User: The target is the clostridial sporulation protein YqfC, possibly just one domain: MNLNQHSKNVQQKIAHYLDIPKEIILDLPKITLIGDIQLYIENHRGIIEYTSEKIRIAIAIGELEIGGEKLVIRNITREEMYLDGHIKSVQFNR
The starting binder is a nanobody: QVQLVESGGGLVQPGRSLRLSCAASGYTLSDQYTAWYRQAPGKQRELVASILDEDLKNYADSVKGRFTISRDNGKNTVYLQMNSLKPEDTAVYYCNVPVGQYWGQGTQVTVSS

Folding the sequences together gives this model.
Amino acid sequence: MNLNQHSKNVQQKIAHYLDIPKEIILDLPKITLIGDIQLYIENHRGIIEYTSEKIRIAIAIGELEIGGEKLVIRNITREEMYLDGHIKSVQFNR
Amino acid sequence: QVQLVESGGGLVQPGRSLRLSCAASGYTLSDQYTAWYRQAPGKQRELVASILDEDLKNYADSVKGRFTISRDNGKNTVYLQMNSLKPEDTAVYYCNVPVGQYWGQGTQVTVSS
């Protein structure tokens, strides 16, 4: 079983429990932090701003703003984005 | 060996247009995130526009509606069409592929009366 299938199964269960339409839950960004050094995003809509101190990422519900130091995007595909650095903040902006 | 070569910069008057080109060799751009950055004297590099494909493009707030990023996969080249140029757009413009951190050498754009 790959991680994408497992994550989607969990998200469907959360949507049912919270009475949220499944389509909305599946389109939301899924963000995984490993401590304060790595961040992995699914369902991003691309990069809006990228400096070593701030990365702004488009998402279905607005923008995700990541603040920190030495921020570097290591991989980005249509579905996934992976970055590392010293992460100090993660903010959702509508 | 990967090379990104920018061209198309120059000196232009406010309100005019330029088209920048970023030609890649040793690397296929067609399914890779590519971006244009700019750096004005004394400032940090800032992202101007990014493209993965025609349905996934983003722009800095300061250039929305004036700049358009595009890619010609047959020429392995990414473009930045810059319309309604302002003195504030004066900078060295760099092409970048974030994965692998490939950078071009830059092309100067100067917008002045």
Where do they meet?

Advisor: The site covers the target's His44 to Ile48, Tyr50, Arg56, Ala58 and Ile73 to Arg78, mixing strands and loops. Numbering is sequential along each chain, with no antibody scheme. Every structure and binding effect here is computed, not measured.

User: The first round changes binder leucine 56 to phenylalanine, in CDR2. The leucine packs against target Arg45. What happens to binding?

Advisor: It is predicted to improve, making this the incumbent, the best design so far. Phe56 keeps target Arg45 and adds His44 and Arg78, while binder Val99 gains target Arg74. The broad ring probably reaches surfaces that leucine cannot.

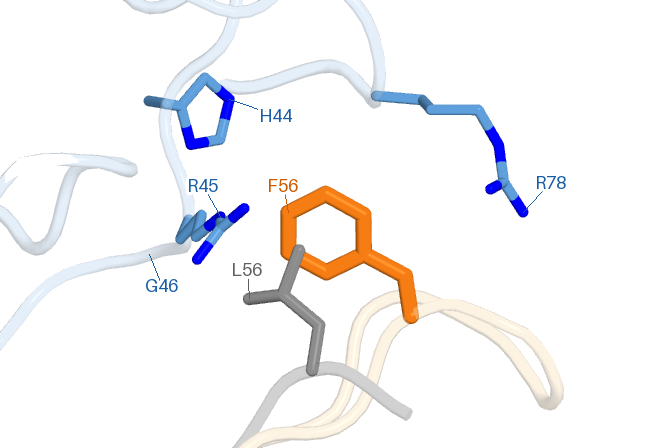
Leucine 56 to phenylalanine by target His44, Arg45 and Arg78, with the old side chain gray, the new orange and the target blue. Each close-up shows one of several predicted models, with close polar atoms joined by dashes; the description keeps to bonds found in a majority of the models.

User: Next come tyrosine 33 to histidine, phenylalanine 56 to leucine and valine 99 to isoleucine. Tyr33, in CDR1, packs against target Gly46, Ile47 and Ile76 and hydrogen-bonds to Ile47's backbone. Val99, in CDR3, touches target Arg74 to Ile76. How does this stack up against the incumbent?

Advisor: Far behind in predicted binding, with no reliable pose. Histidine may be too short for that hydrogen bond, and the earlier gain at 56 is undone.

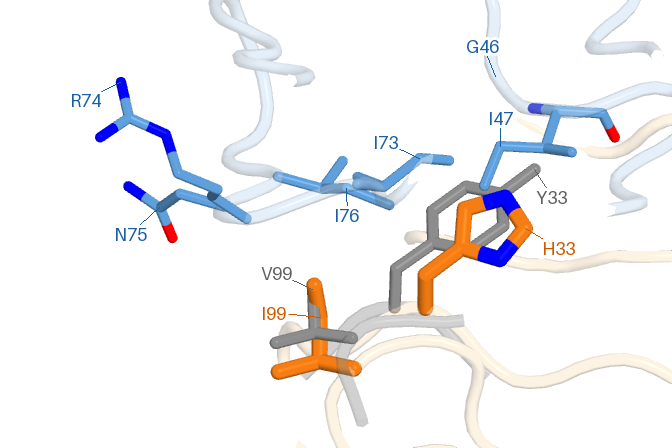
Valine 99 to isoleucine and tyrosine 33 to histidine near target Ile47 and Asn75.

User: Take tyrosine 33 to phenylalanine, aspartate 53 to serine and phenylalanine 56 to tryptophan. Asp53, in CDR2, forms a salt bridge with target Arg78. Does binding go down?

Advisor: Yes, sharply in the prediction, and the placement is uncertain. Removing Tyr33's hydroxyl and Asp53's charge plausibly costs both polar links, so tryptophan cannot be judged separately.

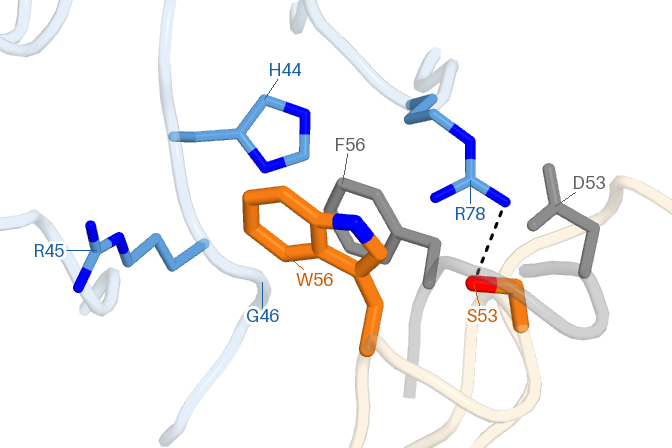
Phenylalanine 56 to tryptophan and aspartate 53 to serine near target Arg45 and Arg78.

User: What happens with tyrosine 33 to serine, leucine 52 to isoleucine and aspartate 53 to tyrosine? Leu52, in CDR2, rests against target Thr77 and Arg78.

Advisor: Binding probably deteriorates greatly, and no dependable complex emerges. Serine is too small to replace Tyr33's packing, and tyrosine has no charge to offer target Arg78; either could contribute.

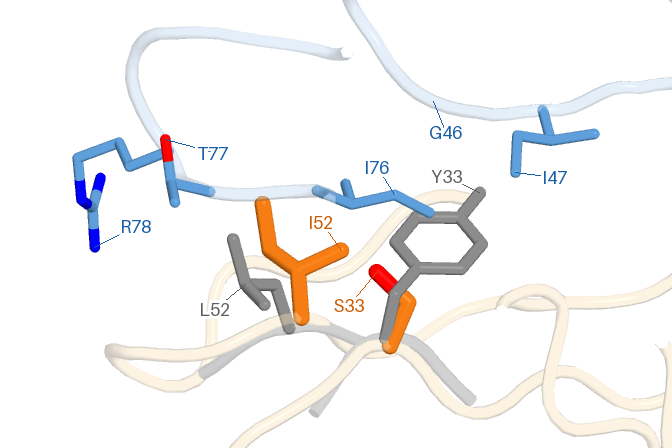
Tyrosine 33 to serine and leucine 52 to isoleucine, overlaid on the earlier pose near target Ile47 and Arg78.

User: How do phenylalanine 56 to glutamine, valine 99 to isoleucine and glutamine 101 to leucine compare? Gln101, in CDR3, packs against and hydrogen-bonds to target Tyr50.

Advisor: Far behind the incumbent, as modelled, without a trustworthy pose even though Tyr33 remains. Losing the ring at 56 or crowding position 99 might be responsible, and leucine cannot make Gln101's side-chain hydrogen bond.

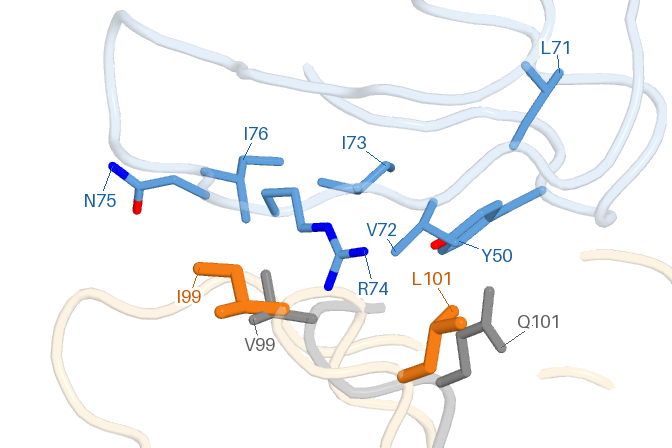
Valine 99 to isoleucine and glutamine 101 to leucine near target Tyr50 and Asn75.

User: Does binding fall with tyrosine 33 to asparagine, aspartate 53 to glutamate and proline 98 to isoleucine? Pro98, in CDR3, contacts target Ile47 and Tyr50.

Advisor: Yes, a large fall is predicted, with the pose unresolved. Glutamate keeps the charge and isoleucine stays nonpolar, so the short, polar Asn33 is a natural suspect, though it isn't isolated.

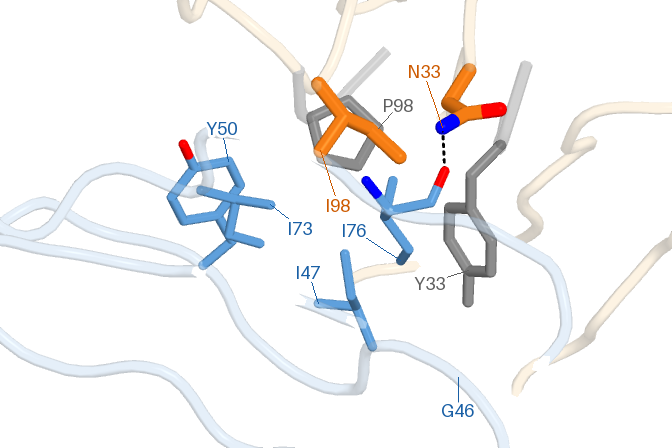
Proline 98 to isoleucine and tyrosine 33 to asparagine near target Ile47, Tyr50 and Ile73.

User: What follows from tyrosine 33 to lysine, aspartate 53 to serine and aspartate 55 to isoleucine? Asp55, in CDR2, only grazes target Arg78.

Advisor: Binding probably weakens severely, and the binder finds no convincing position. Adding a positive charge and removing two negative ones seems ill suited to an arginine-rich site.

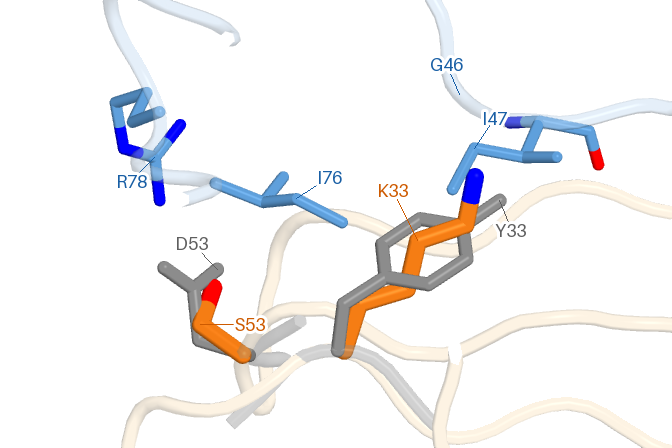
Tyrosine 33 to lysine and aspartate 53 to serine, overlaid on the earlier pose near target Ile47 and Arg78.

User: Where do tyrosine 33 to phenylalanine, glutamate 54 to aspartate and phenylalanine 56 to glycine stand? Glu54, in CDR2, has no steady target contact.

Advisor: Far behind the incumbent in computed binding, with no credible pose. Glycine removes the side chain lying against target His44, Arg45 and Arg78, probably compounding the loss of Tyr33's hydroxyl.

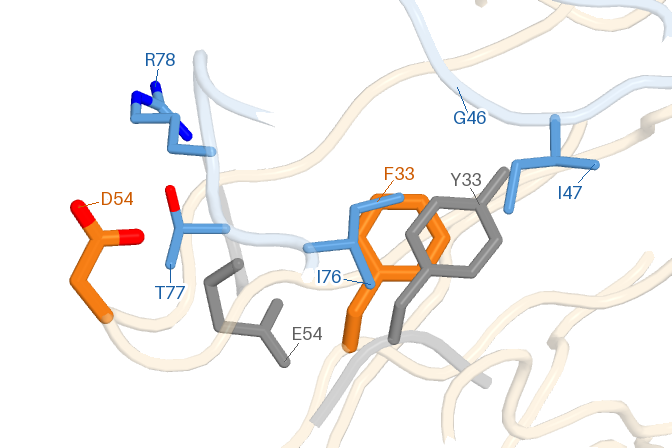
Tyrosine 33 to phenylalanine and glutamate 54 to aspartate near target Ile47 and Arg78.

User: Consider threonine 34 to valine in CDR1, glutamate 54 to aspartate, and glycine 100 to proline in CDR3. None of these positions steadily touches the target. Does binding drop?

Advisor: No, it is predicted to rise, and all three substitutions enter the incumbent. The new residues make no steady contact either, but binder Val99 gains target Ile73. Proline may stiffen CDR3, though the contacts don't reveal which substitution helps.

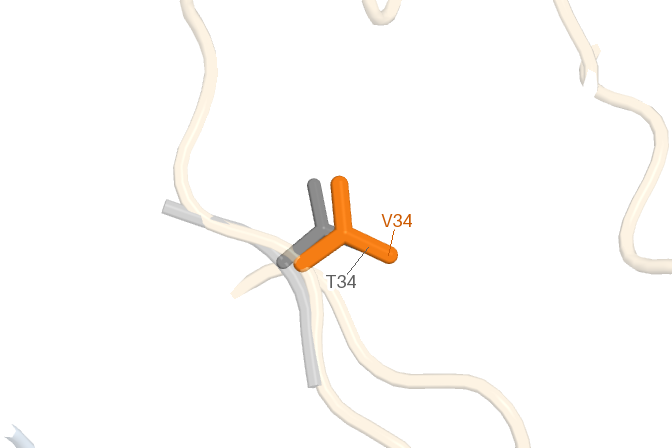
Threonine 34 to valine, with no target residue close enough to draw.

User: What happens with tyrosine 33 to tryptophan, aspartate 53 to tryptophan and asparagine 58 to serine? Asn58, in CDR2, hydrogen-bonds to target Arg45's backbone.

Advisor: Binding probably deteriorates badly, and no pose can be trusted. Two bulky rings may not fit, the Asp53 salt bridge is impossible, and serine may fall short of the target backbone.

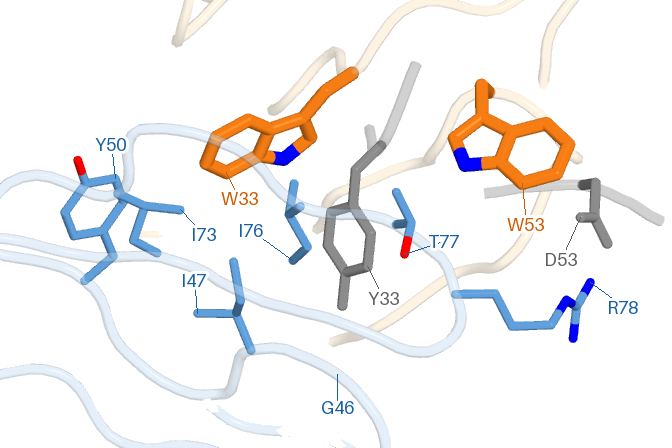
Tyrosine 33 and aspartate 53, each to tryptophan, near target Ile47, Ile76 and Arg78.

User: How do tyrosine 33 to glutamine, leucine 52 to phenylalanine and valine 99 to threonine fare against the incumbent? Val99 now spans target Ile73 to Ile76.

Advisor: Far behind, by prediction. Gln33 merely brushes tyrosine's former partners, and Thr99 loses target Ile76. Phe52 spreads onto target His44, Gly46 and Ile76, while binder Phe56 loses His44 and Arg45, suggesting that the rings compete for space. The salt bridge to target Arg78 passes from Asp53 to Asp54. Extra contacts at one position need not improve the whole interface.

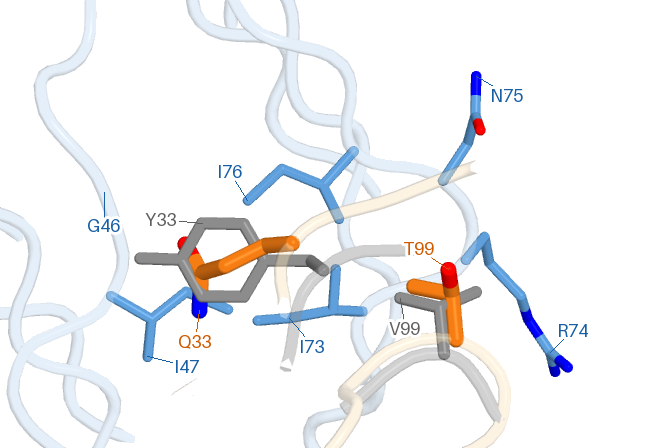
Valine 99 to threonine and tyrosine 33 to glutamine near target Ile47, Asn75 and Ile76.

User: Is binding reduced by aspartate 53 to proline, phenylalanine 56 to valine and asparagine 58 to histidine? Phe56 currently covers target His44 to Gly46 and Arg78.

Advisor: Yes, it is expected to drop steeply, with no settled pose. Proline removes a charge and may distort CDR2, valine has little reach, and histidine may disrupt the hydrogen bond to target Arg45.

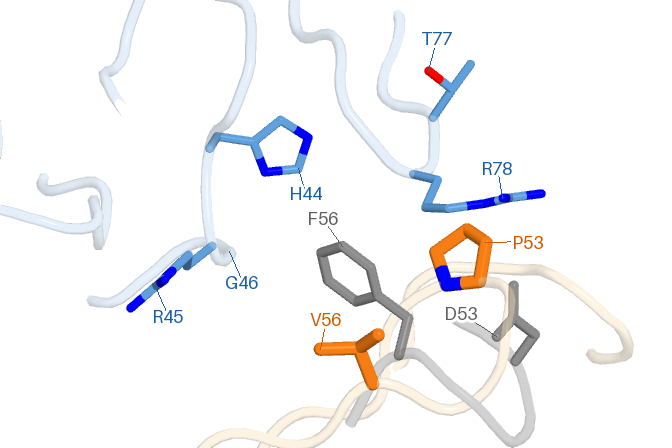
Phenylalanine 56 to valine and aspartate 53 to proline near target Arg45 and Arg78.

User: What do tyrosine 33 to serine, aspartate 55 to threonine and valine 99 to leucine do? Their old contacts are as before.

Advisor: Binding probably suffers heavily, and the arrangement is undetermined. Losing Tyr33's ring and hydrogen bond could suffice, so this says little about leucine at 99.

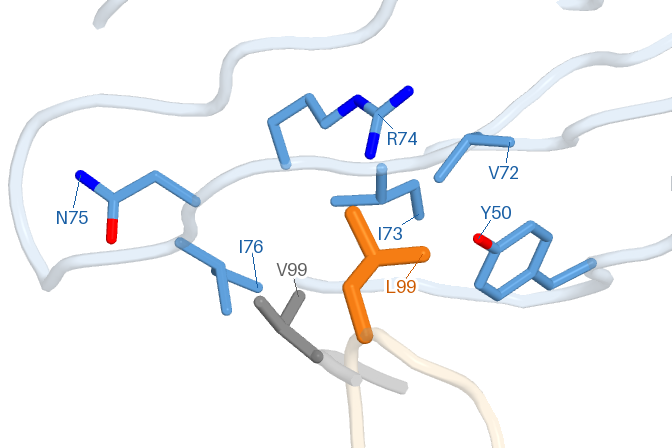
Valine 99 to leucine, overlaid on the earlier pose near target Ile73 to Ile76.

User: How do phenylalanine 56 to methionine, proline 98 to isoleucine and glutamine 101 to aspartate stack up? Pro98 touches target Ile47 and Tyr50; Gln101 now only packs against Tyr50.

Advisor: Far ahead in predicted binding, so all three join the incumbent. Met56 keeps phenylalanine's partners, Ile98 adds target Ile73, and Asp101 makes no steady contact. Binder Ser50 regains a hydrogen bond to target Ile47's backbone and Asn58 packs against Ile47 and Ile48, though Leu52 loses Thr77. Isoleucine may fill a hydrophobic patch while flexible methionine lets CDR2 settle, but the credit cannot be divided.

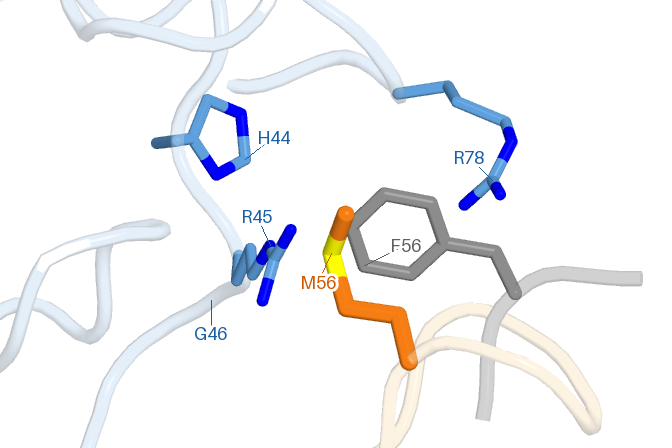
Phenylalanine 56 to methionine beside target His44, Arg45, Gly46 and Arg78.

User: Does methionine 56 to leucine, alone, lower binding? Met56 covers target His44 to Gly46 and Arg78.

Advisor: Yes, predicted binding falls. Leu56 retains target Arg45 and Arg78 but loses His44 and Gly46. As in the first round, leucine seems to lack the reach, so being hydrophobic is probably not enough here.

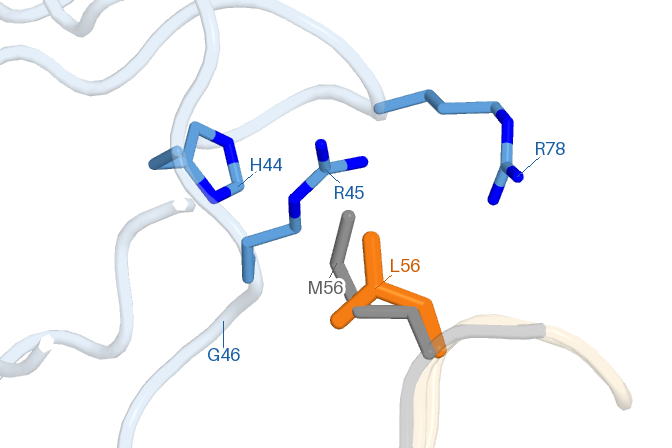
Methionine 56 to leucine beside target His44, Arg45, Gly46 and Arg78.

User: What happens with tyrosine 33 to aspartate, serine 50 to alanine and aspartate 55 to tyrosine? Tyr33 and Ser50, in CDR2, both hydrogen-bond to target Ile47's backbone.

Advisor: Binding probably declines drastically, with no believable pose. Both hydrogen bonds are likely gone, and aspartate would put a charge against the target's isoleucines.

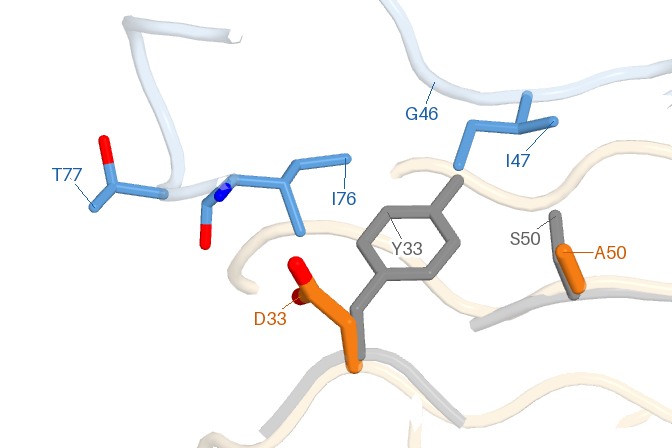
Tyrosine 33 to aspartate and serine 50 to alanine, overlaid on the earlier pose near target Ile47 and Ile76.

User: How do tyrosine 33 to phenylalanine, methionine 56 to phenylalanine and isoleucine 98 to proline compare? Ile98 packs against target Ile47, Tyr50 and Ile73.

Advisor: Far behind the incumbent, as computed, and the pose is unreliable. Phe56 and Pro98 both occur in earlier designs with defined poses, which points toward Tyr33's missing hydroxyl, although the reversions may also cost something.

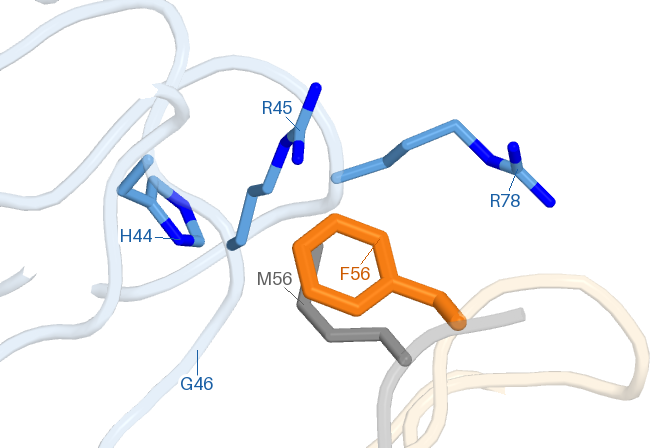
Methionine 56 to phenylalanine beside target His44, Arg45, Gly46 and Arg78.

User: Does binding decrease with just leucine 52 to asparagine? Leu52 packs against target Arg78.

Advisor: Yes, greatly in the prediction. Asn52 hardly reaches target Arg78, binder Tyr33 loses its packing on Gly46 and Ile47, and Met56 loses His44. Leucine's nonpolar bulk apparently supports its neighbors as well as making its own contact.

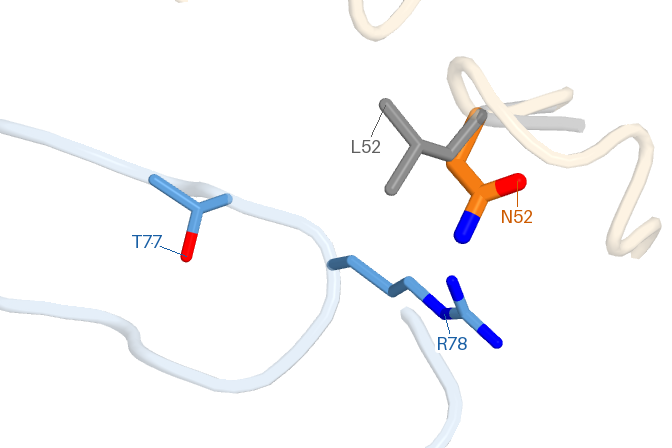
Leucine 52 to asparagine beside target Thr77 and Arg78.

User: What results from tyrosine 33 to lysine, aspartate 53 to tyrosine and isoleucine 98 to valine? The old residues contact the target around Ile47, Arg78 and Ile73, respectively.

Advisor: Binding probably worsens markedly, with no secure placement. Lysine brings charge to a nonpolar patch, tyrosine cannot form the salt bridge, and valine offers less packing; any could contribute.

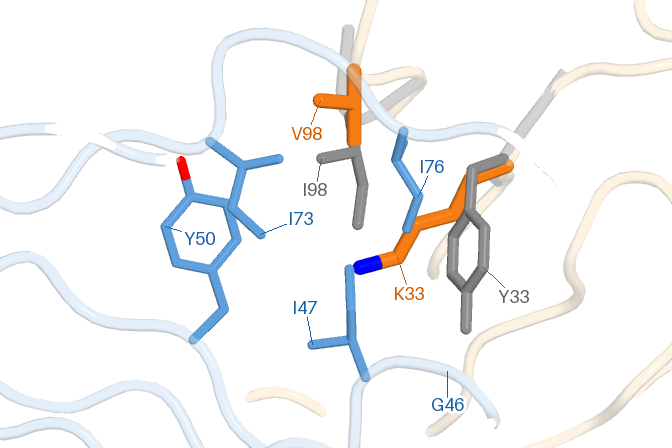
Tyrosine 33 to lysine and isoleucine 98 to valine, overlaid on the earlier pose near target Ile47, Tyr50 and Ile73.

User: Which design comes out best overall?

Advisor: The incumbent carrying Val34, Asp54, Met56, Ile98, Pro100 and Asp101. It is predicted to bind far better than the start, with a confidently modelled interface.
Its sequence is: QVQLVESGGGLVQPGRSLRLSCAASGYTLSDQYVAWYRQAPGKQRELVASILDDDMKNYADSVKGRFTISRDNGKNTVYLQMNSLKPEDTAVYYCNVIVPDYWGQGTQVTVSS

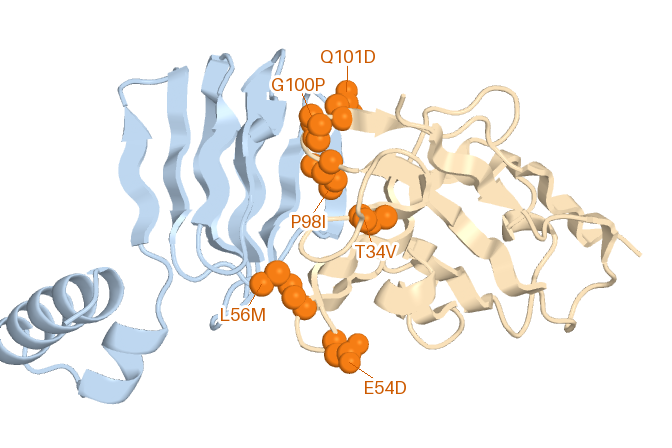
The final complex, with the target pale blue, the binder pale orange and side chains differing from the start as orange spheres.

User: What does this target want from a binder?

Advisor: The predictions favor hydrogen bonds to the target's backbone, surrounded by nonpolar packing. Binder Tyr33 and Ser50 bond to target Ile47, and Asn58 to Arg45. Every variant replacing Tyr33 fares far worse, though each carries other substitutions too.

The clearest evidence, from single substitutions, favors leucine over asparagine at binder position 52, and methionine or phenylalanine over leucine at 56, where the side chain should stretch from target His44 to Arg78. The best design also sets hydrophobic Ile98 against target Ile47, Tyr50 and Ile73, and Val99 along Ile73 to Asn75. Acidic Asp53 and framework Asp61 pair with target Arg78 and Arg56, respectively, though neither is tested alone.

The predictions argue against replacing Tyr33, making position 52 polar or shortening position 56, and, less directly, against removing the charge at 53.